# Substitutions in a minibinder against a Flavobacteriaceae ACB domain-containing protein

The target was an ACB domain-containing protein from Flavobacteriaceae.

Target sequence: MTDLDKRFNKAFEIASAMTDVLPPDIMLRFYAFYTIGKSETNIHIPSGESPVRNGFKLNALFQYNHLSTDEAKEKYIEIVEKYTNQKID

Starting minibinder: SPPDRKLVEKIIEIVKDKDPKLVEKYKELLREVVKSPKLVDAMIDVIVEMFAKKNGIPEEDAKVASELRRQYAKTLSDDELVDFLYNMIQRFL

Structure prediction before any mutation:
Amino acid sequence: MTDLDKRFNKAFEIASAMTDVLPPDIMLRFYAFYTIGKSETNIHIPSGESPVRNGFKLNALFQYNHLSTDEAKEKYIEIVEKYTNQKID
Amino acid sequence: SPPDRKLVEKIIEIVKDKDPKLVEKYKELLREVVKSPKLVDAMIDVIVEMFAKKNGIPEEDAKVASELRRQYAKTLSDDELVDFLYNMIQRFL
């Protein structure tokens, strides 16, 4: 497991413990960066949610379609650091 | 329209080939597409539909994403839009 992977996993733990309500556009960035960063072969869209909510999620994935997996991990770490005021080493 | 759809499907299949020697030719094709808002909308719809079918994503979710992508595309310059369409095809198809 690389240092980047360890930091990415820690960022997920921190984000999962967040209690703050963030604007929807920020939450979609959390979703997109995490989804791209954890996916090695497949992109998963949760079934059973409304078409509007799933459509916004799919749209966010397309918006960040230029990111590699590692770039998405770095972006995820950065956005978690920003919105939790933590440094992830 | 059905003729617009068939045209953009042919262009997508050409660009999908991913031959690095042909990148400039792919972008030239896409430059012609971006001159027509109808062709851009059709191409976005087809790309999103193809991705959704490939990944088992429900049609209704794909339609919402297509609408949002079409609205975003209207904010782009022609050059940005060429890169946008190129990356959608290369990355997801």

All structures and outcomes here were predicted by computation, and none was tested in the lab.

## E9K + F84M

Binder E9 lay in helix 1 and F84 in helix 5, with no assignable contacts because the starting design could not be placed reliably. Upon E9K + F84M, the complex was predicted to form far more readily, making this variant the incumbent. K9 had no consistent target contact and M84 only grazed target N65, so direct contacts did not explain the gain.

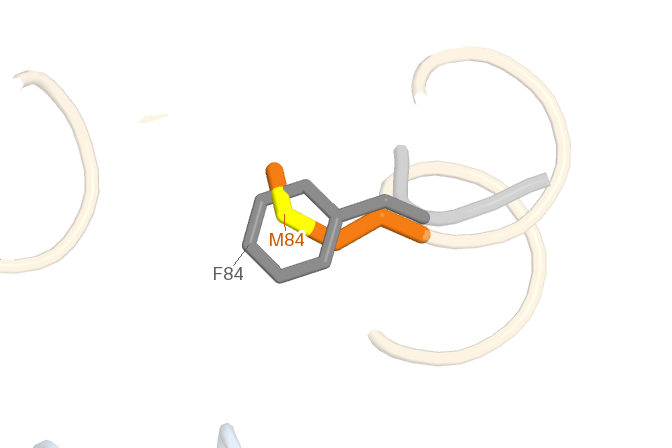
F84M, with the old side chain gray and the new one orange; target residues, blue in close-ups, are too distant to appear here. The close-ups each come from a single predicted structure, whose polar contacts are dashed; the text counts only contacts that most of the models share.

## N55D + L68W

Binder N55 (helix 3) hydrogen-bonded to the backbone of target I43, and L68 (helix 4) rested on target F56 and N59. Under N55D + L68W, predicted affinity fell sharply, and the pair was dropped. No dependable binding mode remained. Aspartate lacks asparagine's side-chain hydrogen-bond donor, and tryptophan may have been too bulky; either could have been responsible.

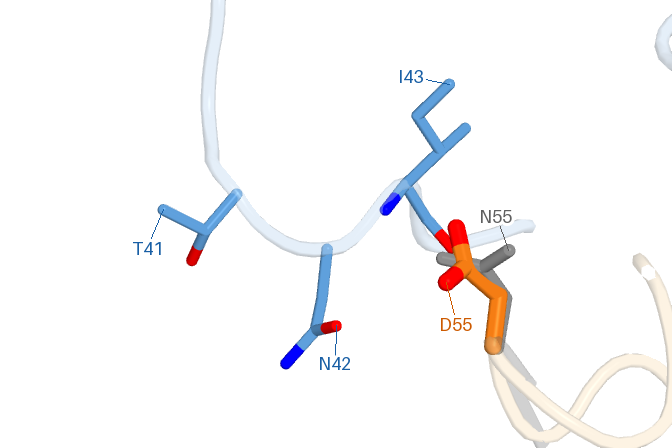
N55D, overlaid on the earlier pose, beside target T41, N42 and I43.

## R69T

In helix 4, binder R69 hydrogen-bonded to target N59 and Q63 and lay against F62. The R69T variant looked like a better binder in the prediction and became the incumbent. Threonine gave up target Q63 but kept the N59 bond and F62 contact. Binder N55, D61 and L68 gained packing on target I43, P51 and G55, respectively, although binder V64 lost target V52. The shorter side chain perhaps let the surfaces settle together.

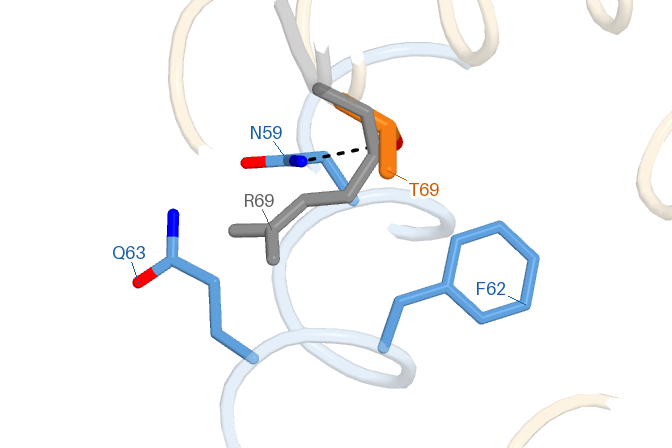
R69T with target N59, F62 and Q63.

## V48A + E60K + N87A

Binder V48 (helix 3) touched target F62, E60 (helix 4) touched target P51, and N87 (helix 5) touched target N65. The model suggested that these substitutions left affinity far lower, so none was kept. The variant had no credible placement. The alanines may have removed useful packing, but their effects could not be separated from the charge reversal.

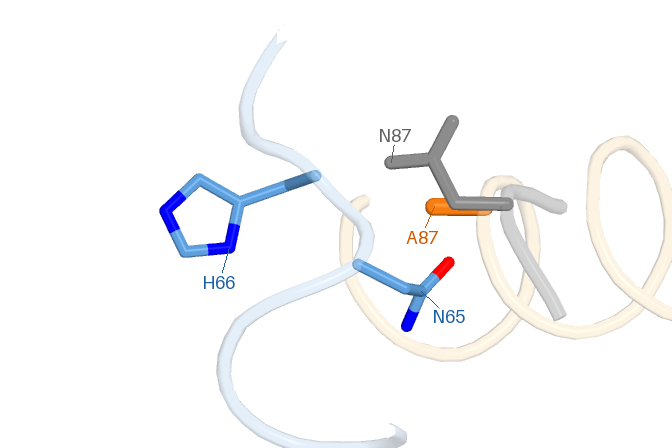
N87A near target N65 and H66.

## D61A + V64I + R91K

In binder helix 4, D61 contacted target P51 and hydrogen-bonded to N54, while V64 sat on target P51 and G55. Binder R91 (helix 5) bonded to the backbone of target N65 and L67. Upon these substitutions, the modelled complex formed more readily, giving a new incumbent.

A61 retained only target P51, I64 added target V52, and K91 preserved the backbone bonds. Binder F51 lost target F62, and binder N55 lost target I43. Better nonpolar coverage around target P51 and V52 may have compensated, though no substitution was isolated here.

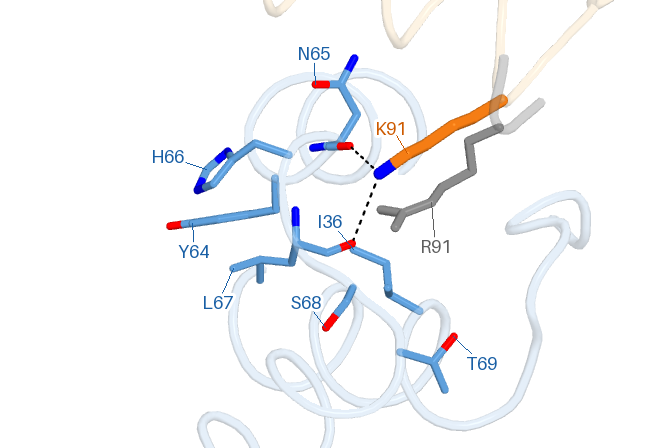
R91K with target I36 and the stretch from Y64 to T69.

## I57E + N87H

Binder I57, in the loop before helix 4, leaned on target I45, and binder N87 on target N65. Under I57E + N87H, computed affinity moved downward, and the incumbent stayed. Both contacts survived, and E57 added a hydrogen bond to target N54. Stripping water from a carboxylate beside an isoleucine may have cost more than that bond returned, although histidine could also have been at fault.

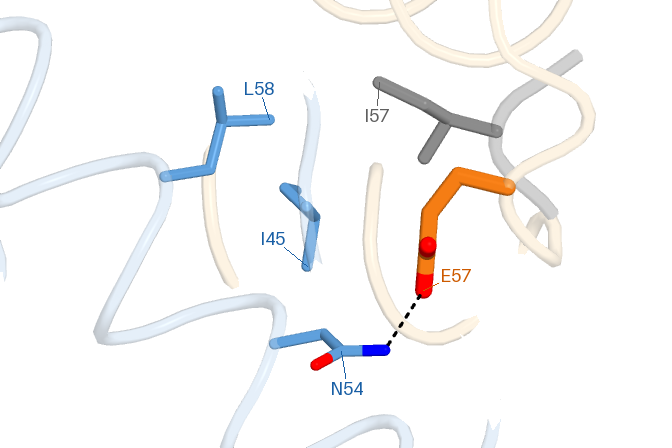
I57E with target I45, N54 and L58.

## F51I + A65H + L68Y

Binder F51 (helix 3) covered target I43 and L58. In binder helix 4, A65 faced target G55 and L58, and L68 faced target F56 and N59. This variant looked like a far worse binder in the model and was discarded. Its position on the target became uncertain. New rings at 65 and 68 plausibly crowded the interface, though losing the ring at 51 may also have mattered.

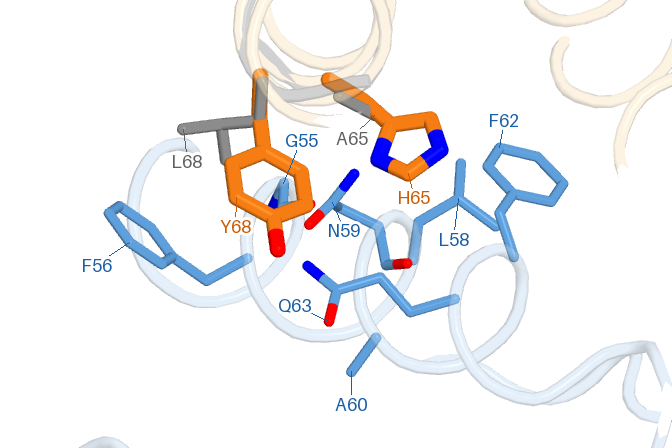
L68Y and A65H, overlaid on the earlier pose, with target residues including G55, F56, L58 and N59.

## I57M + M84I

Binder I57 touched target I45, while M84 hydrogen-bonded through its backbone to target N65. The model suggested that I57M + M84I left affinity about where it was, and the incumbent was retained. M57 extended to target N54 and L58, and I84 added target F62. Other packing was gained too, but binder F92 lost target F62. Both positions apparently tolerated another hydrophobic residue, unless opposing effects cancelled.

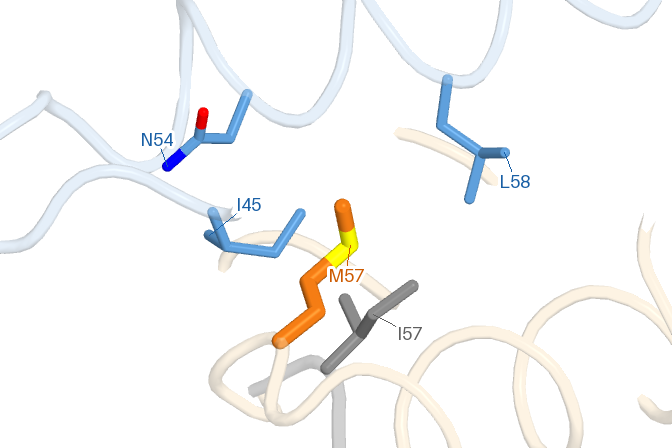
I57M with target I45, N54 and L58.

## F51H + L68Q

Binder F51 still lay on target I43 and L58, and binder L68 on target F56 and N59. Upon F51H + L68Q, the complex was expected to form more readily, and the variant took over as incumbent.

H51 hydrogen-bonded to the backbone of target T41 and packed against N42 and L58, while Q68 kept leucine's partners. Binder N55, I57 and A61 picked up target N42, I43 and N54, respectively. A compact polar ring may have suited the loop's exposed backbone, but glutamine could have shared the credit.

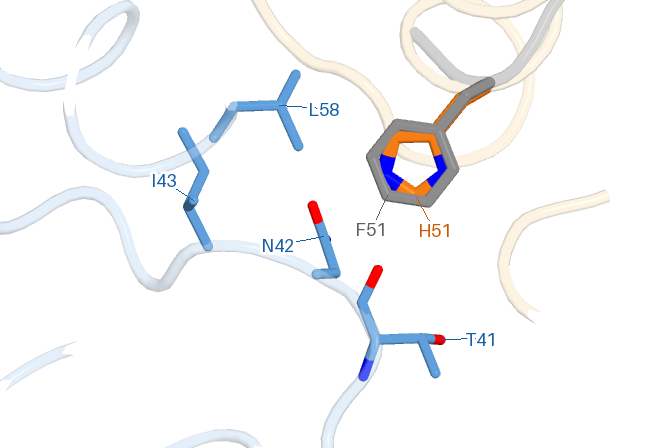
F51H with target T41, N42, I43 and L58.

## M88F

Binder M88, in helix 5, rested against target F62. Under M88F, predicted affinity dropped steeply, so methionine stayed. F88 reached target L58 and L61 as well as F62, and helix 3 gained contacts, but binder F92 lost target F62 and binder I57 lost target I43. The rigid ring probably disturbed packing that flexible methionine had accommodated.

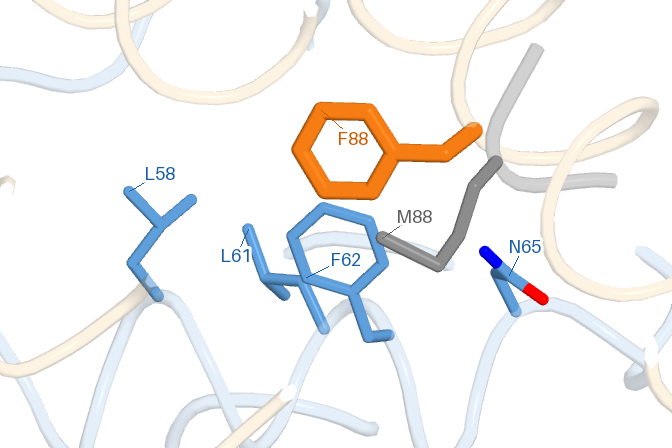
M88F with target L58, L61, F62 and N65.

## H51Y + F92N

Binder H51 bonded to the target T41 backbone and touched N42 and L58; binder F92, in helix 5, covered target T41, L61 and F62. The H51Y + F92N variant looked like a worse binder in the prediction and was set aside. Y51 bonded to the backbone of target T41 and I43 and contacted L58 and F62. N92 kept target F62 and bonded to N65, but gave up T41 and L61. The added hydrogen bonds may not have repaid the lost hydrophobic cover.

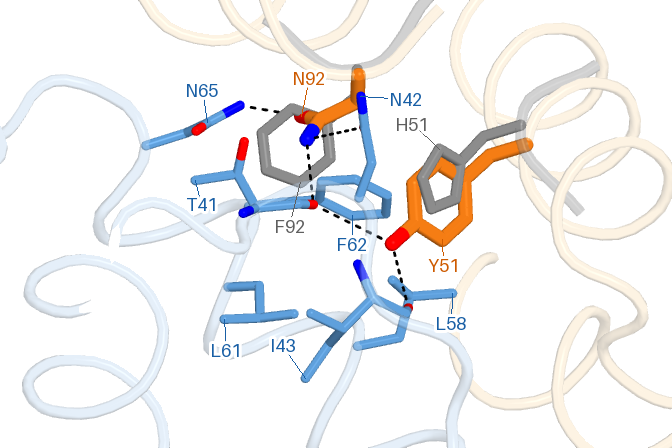
H51Y and F92N with target residues including T41, I43, L61, F62 and N65.

## A65N

Binder A65 sat against target G55 and L58. The model suggested that A65N left affinity much lower, and alanine was retained. The asparagine bonded to the backbone of target G55 and touched N59, but the binder shifted, making some new contacts while losing others at target N42, I43 and P51. Facing a glycine, this position probably approached the target helix too closely to hold a larger side chain.

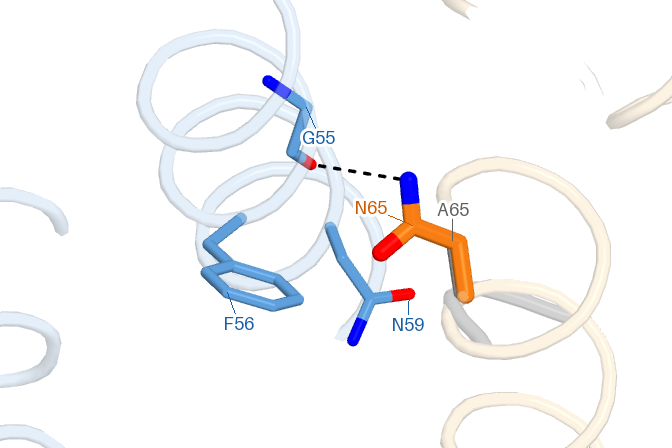
A65N, with the old binder overlaid on the new pose, beside target G55, F56 and N59.

## N87P + F92N

Binder N87 packed against target N65 and bonded to its backbone, while binder F92 covered target T41, L61 and F62. Upon N87P + F92N, the modelled complex formed far less readily, and the pair was rejected. P87 touched target N65 and H66 without that bond, and binder M84 also lost its bond to target N65. N92 again gave up target T41 and L61. Proline may have distorted helix 5, compounding the loss of the aromatic ring.

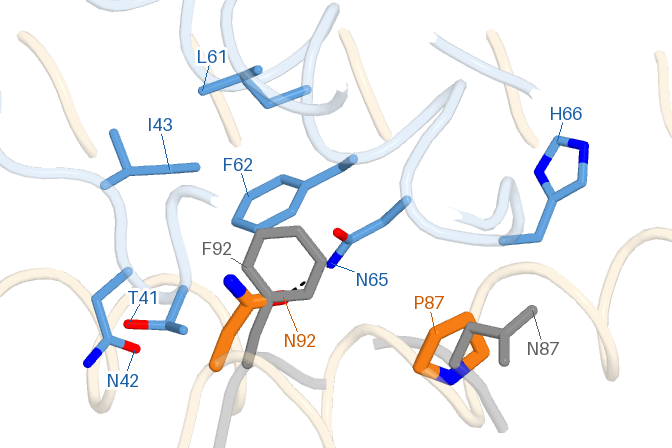
F92N and N87P with target residues including T41, L61, F62, N65 and H66.

## V48L

Binder V48 contacted target F62. Under V48L, computed affinity fell a long way, and valine stayed. Leucine added target L58, but binder I57 lost target I43 and binder T69 lost target F62. The longer side chain may have acted as a wedge. Alanine had also fared badly, albeit with other substitutions, consistent with a narrow size preference.

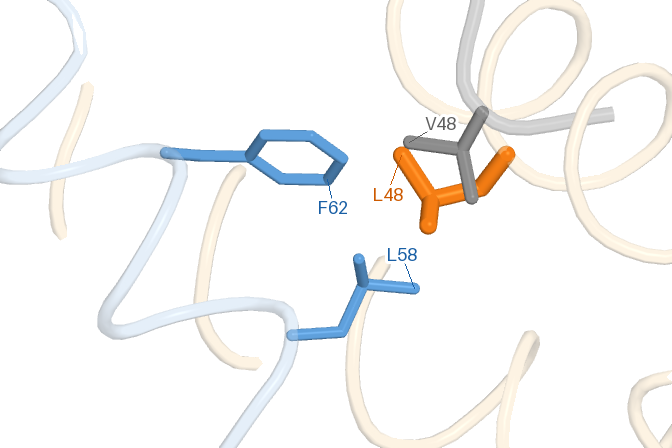
V48L with target L58 and F62.

## H51N + K91M

Binder H51 bonded to the backbone of target T41, and binder K91 to that of target N65 and L67. This variant looked like a much worse binder in the model and was not adopted. N51 merely brushed target L58 and F62, while M91 packed on target N65 without hydrogen bonds. Asparagine was perhaps too short, and methionine has no side-chain donor, so the loss probably reflected weaker anchoring on one or both target loops.

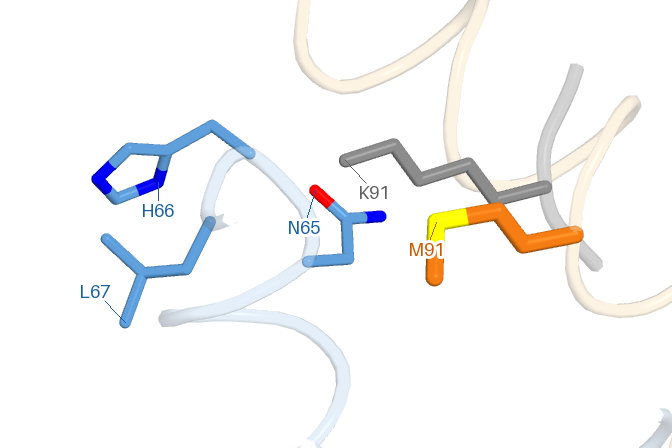
K91M with target N65, H66 and L67.

## K91R

Binder K91 bonded to the backbone of target N65 and L67. The model suggested that restoring arginine left affinity far lower, so lysine was kept. R91 made the same bonds and binder F92 gained target N65, but binder N87 lost its bond to that residue's backbone. The broader guanidinium group may have disturbed its neighbour, though the contacts hardly explained so large a drop.

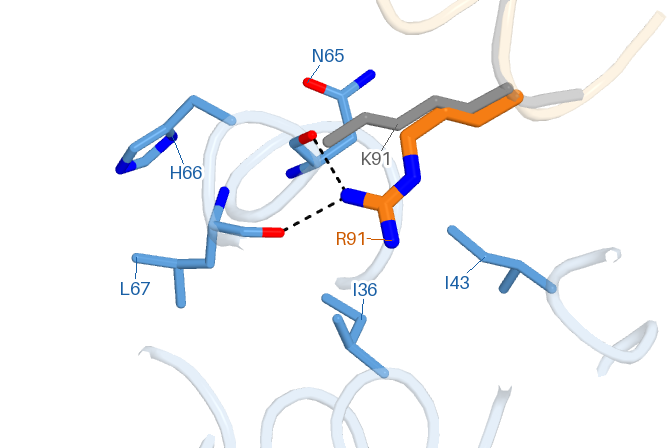
K91R with target I36, I43, N65, H66 and L67.

## I64V + A65D

Binder I64 covered target P51, V52 and G55, and binder A65 faced target G55 and L58. Upon I64V + A65D, the complex was predicted to form much less readily, and the incumbent stood. No reliable arrangement emerged. Valine had been tolerated at 64 earlier, so the likelier cause was a larger, charged residue in alanine's tight space.

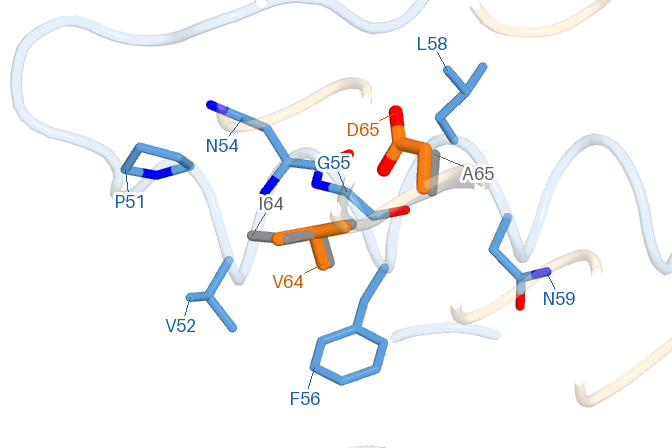
A65D and I64V, overlaid on the earlier pose, with target residues including P51, V52, G55 and L58.

## What the predictions favored for this target

The best design carried E9K, F51H, D61A, V64I, L68Q, R69T, F84M and R91K. It had a confidently modelled interface and was predicted to bind far better than the start.

Final sequence: SPPDRKLVKKIIEIVKDKDPKLVEKYKELLREVVKSPKLVDAMIDVIVEMHAKKNGIPEEAAKIASEQTRQYAKTLSDDELVDMLYNMIQKFL

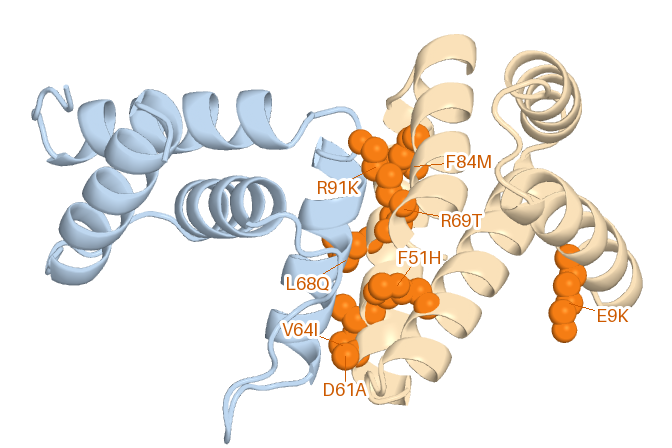
The final complex, with the target pale blue, the binder pale orange and side chains that differ from the start as orange spheres.

The predictions favored a close fit along the target helix from P51 to Q63. On binder helix 4, that meant compact A61 and hydrophobic I64 over target P51, tiny A65 opposite target G55, and Q68 and short, polar T69 at target N59. Target F62 was best served by nonpolar side chains of the right size: binder V48, flexible M88 and aromatic F92.

At the flanking target loops, the predictions favored backbone hydrogen bonds, from binder H51 to target T41, binder N87 to target N65, and binder K91 to target N65 and L67. Binder position 57 seemed to suit a hydrophobic residue beside target I43 and I45.

The clearest things to avoid were the enlargements tested alone: A65N, V48L, M88F and K91R. Aromatics at binder 68, asparagine at 92 and proline at 87 were also disfavored, though only in combinations. Extra contacts at a substituted position often came with lower predicted affinity when its neighbours lost theirs.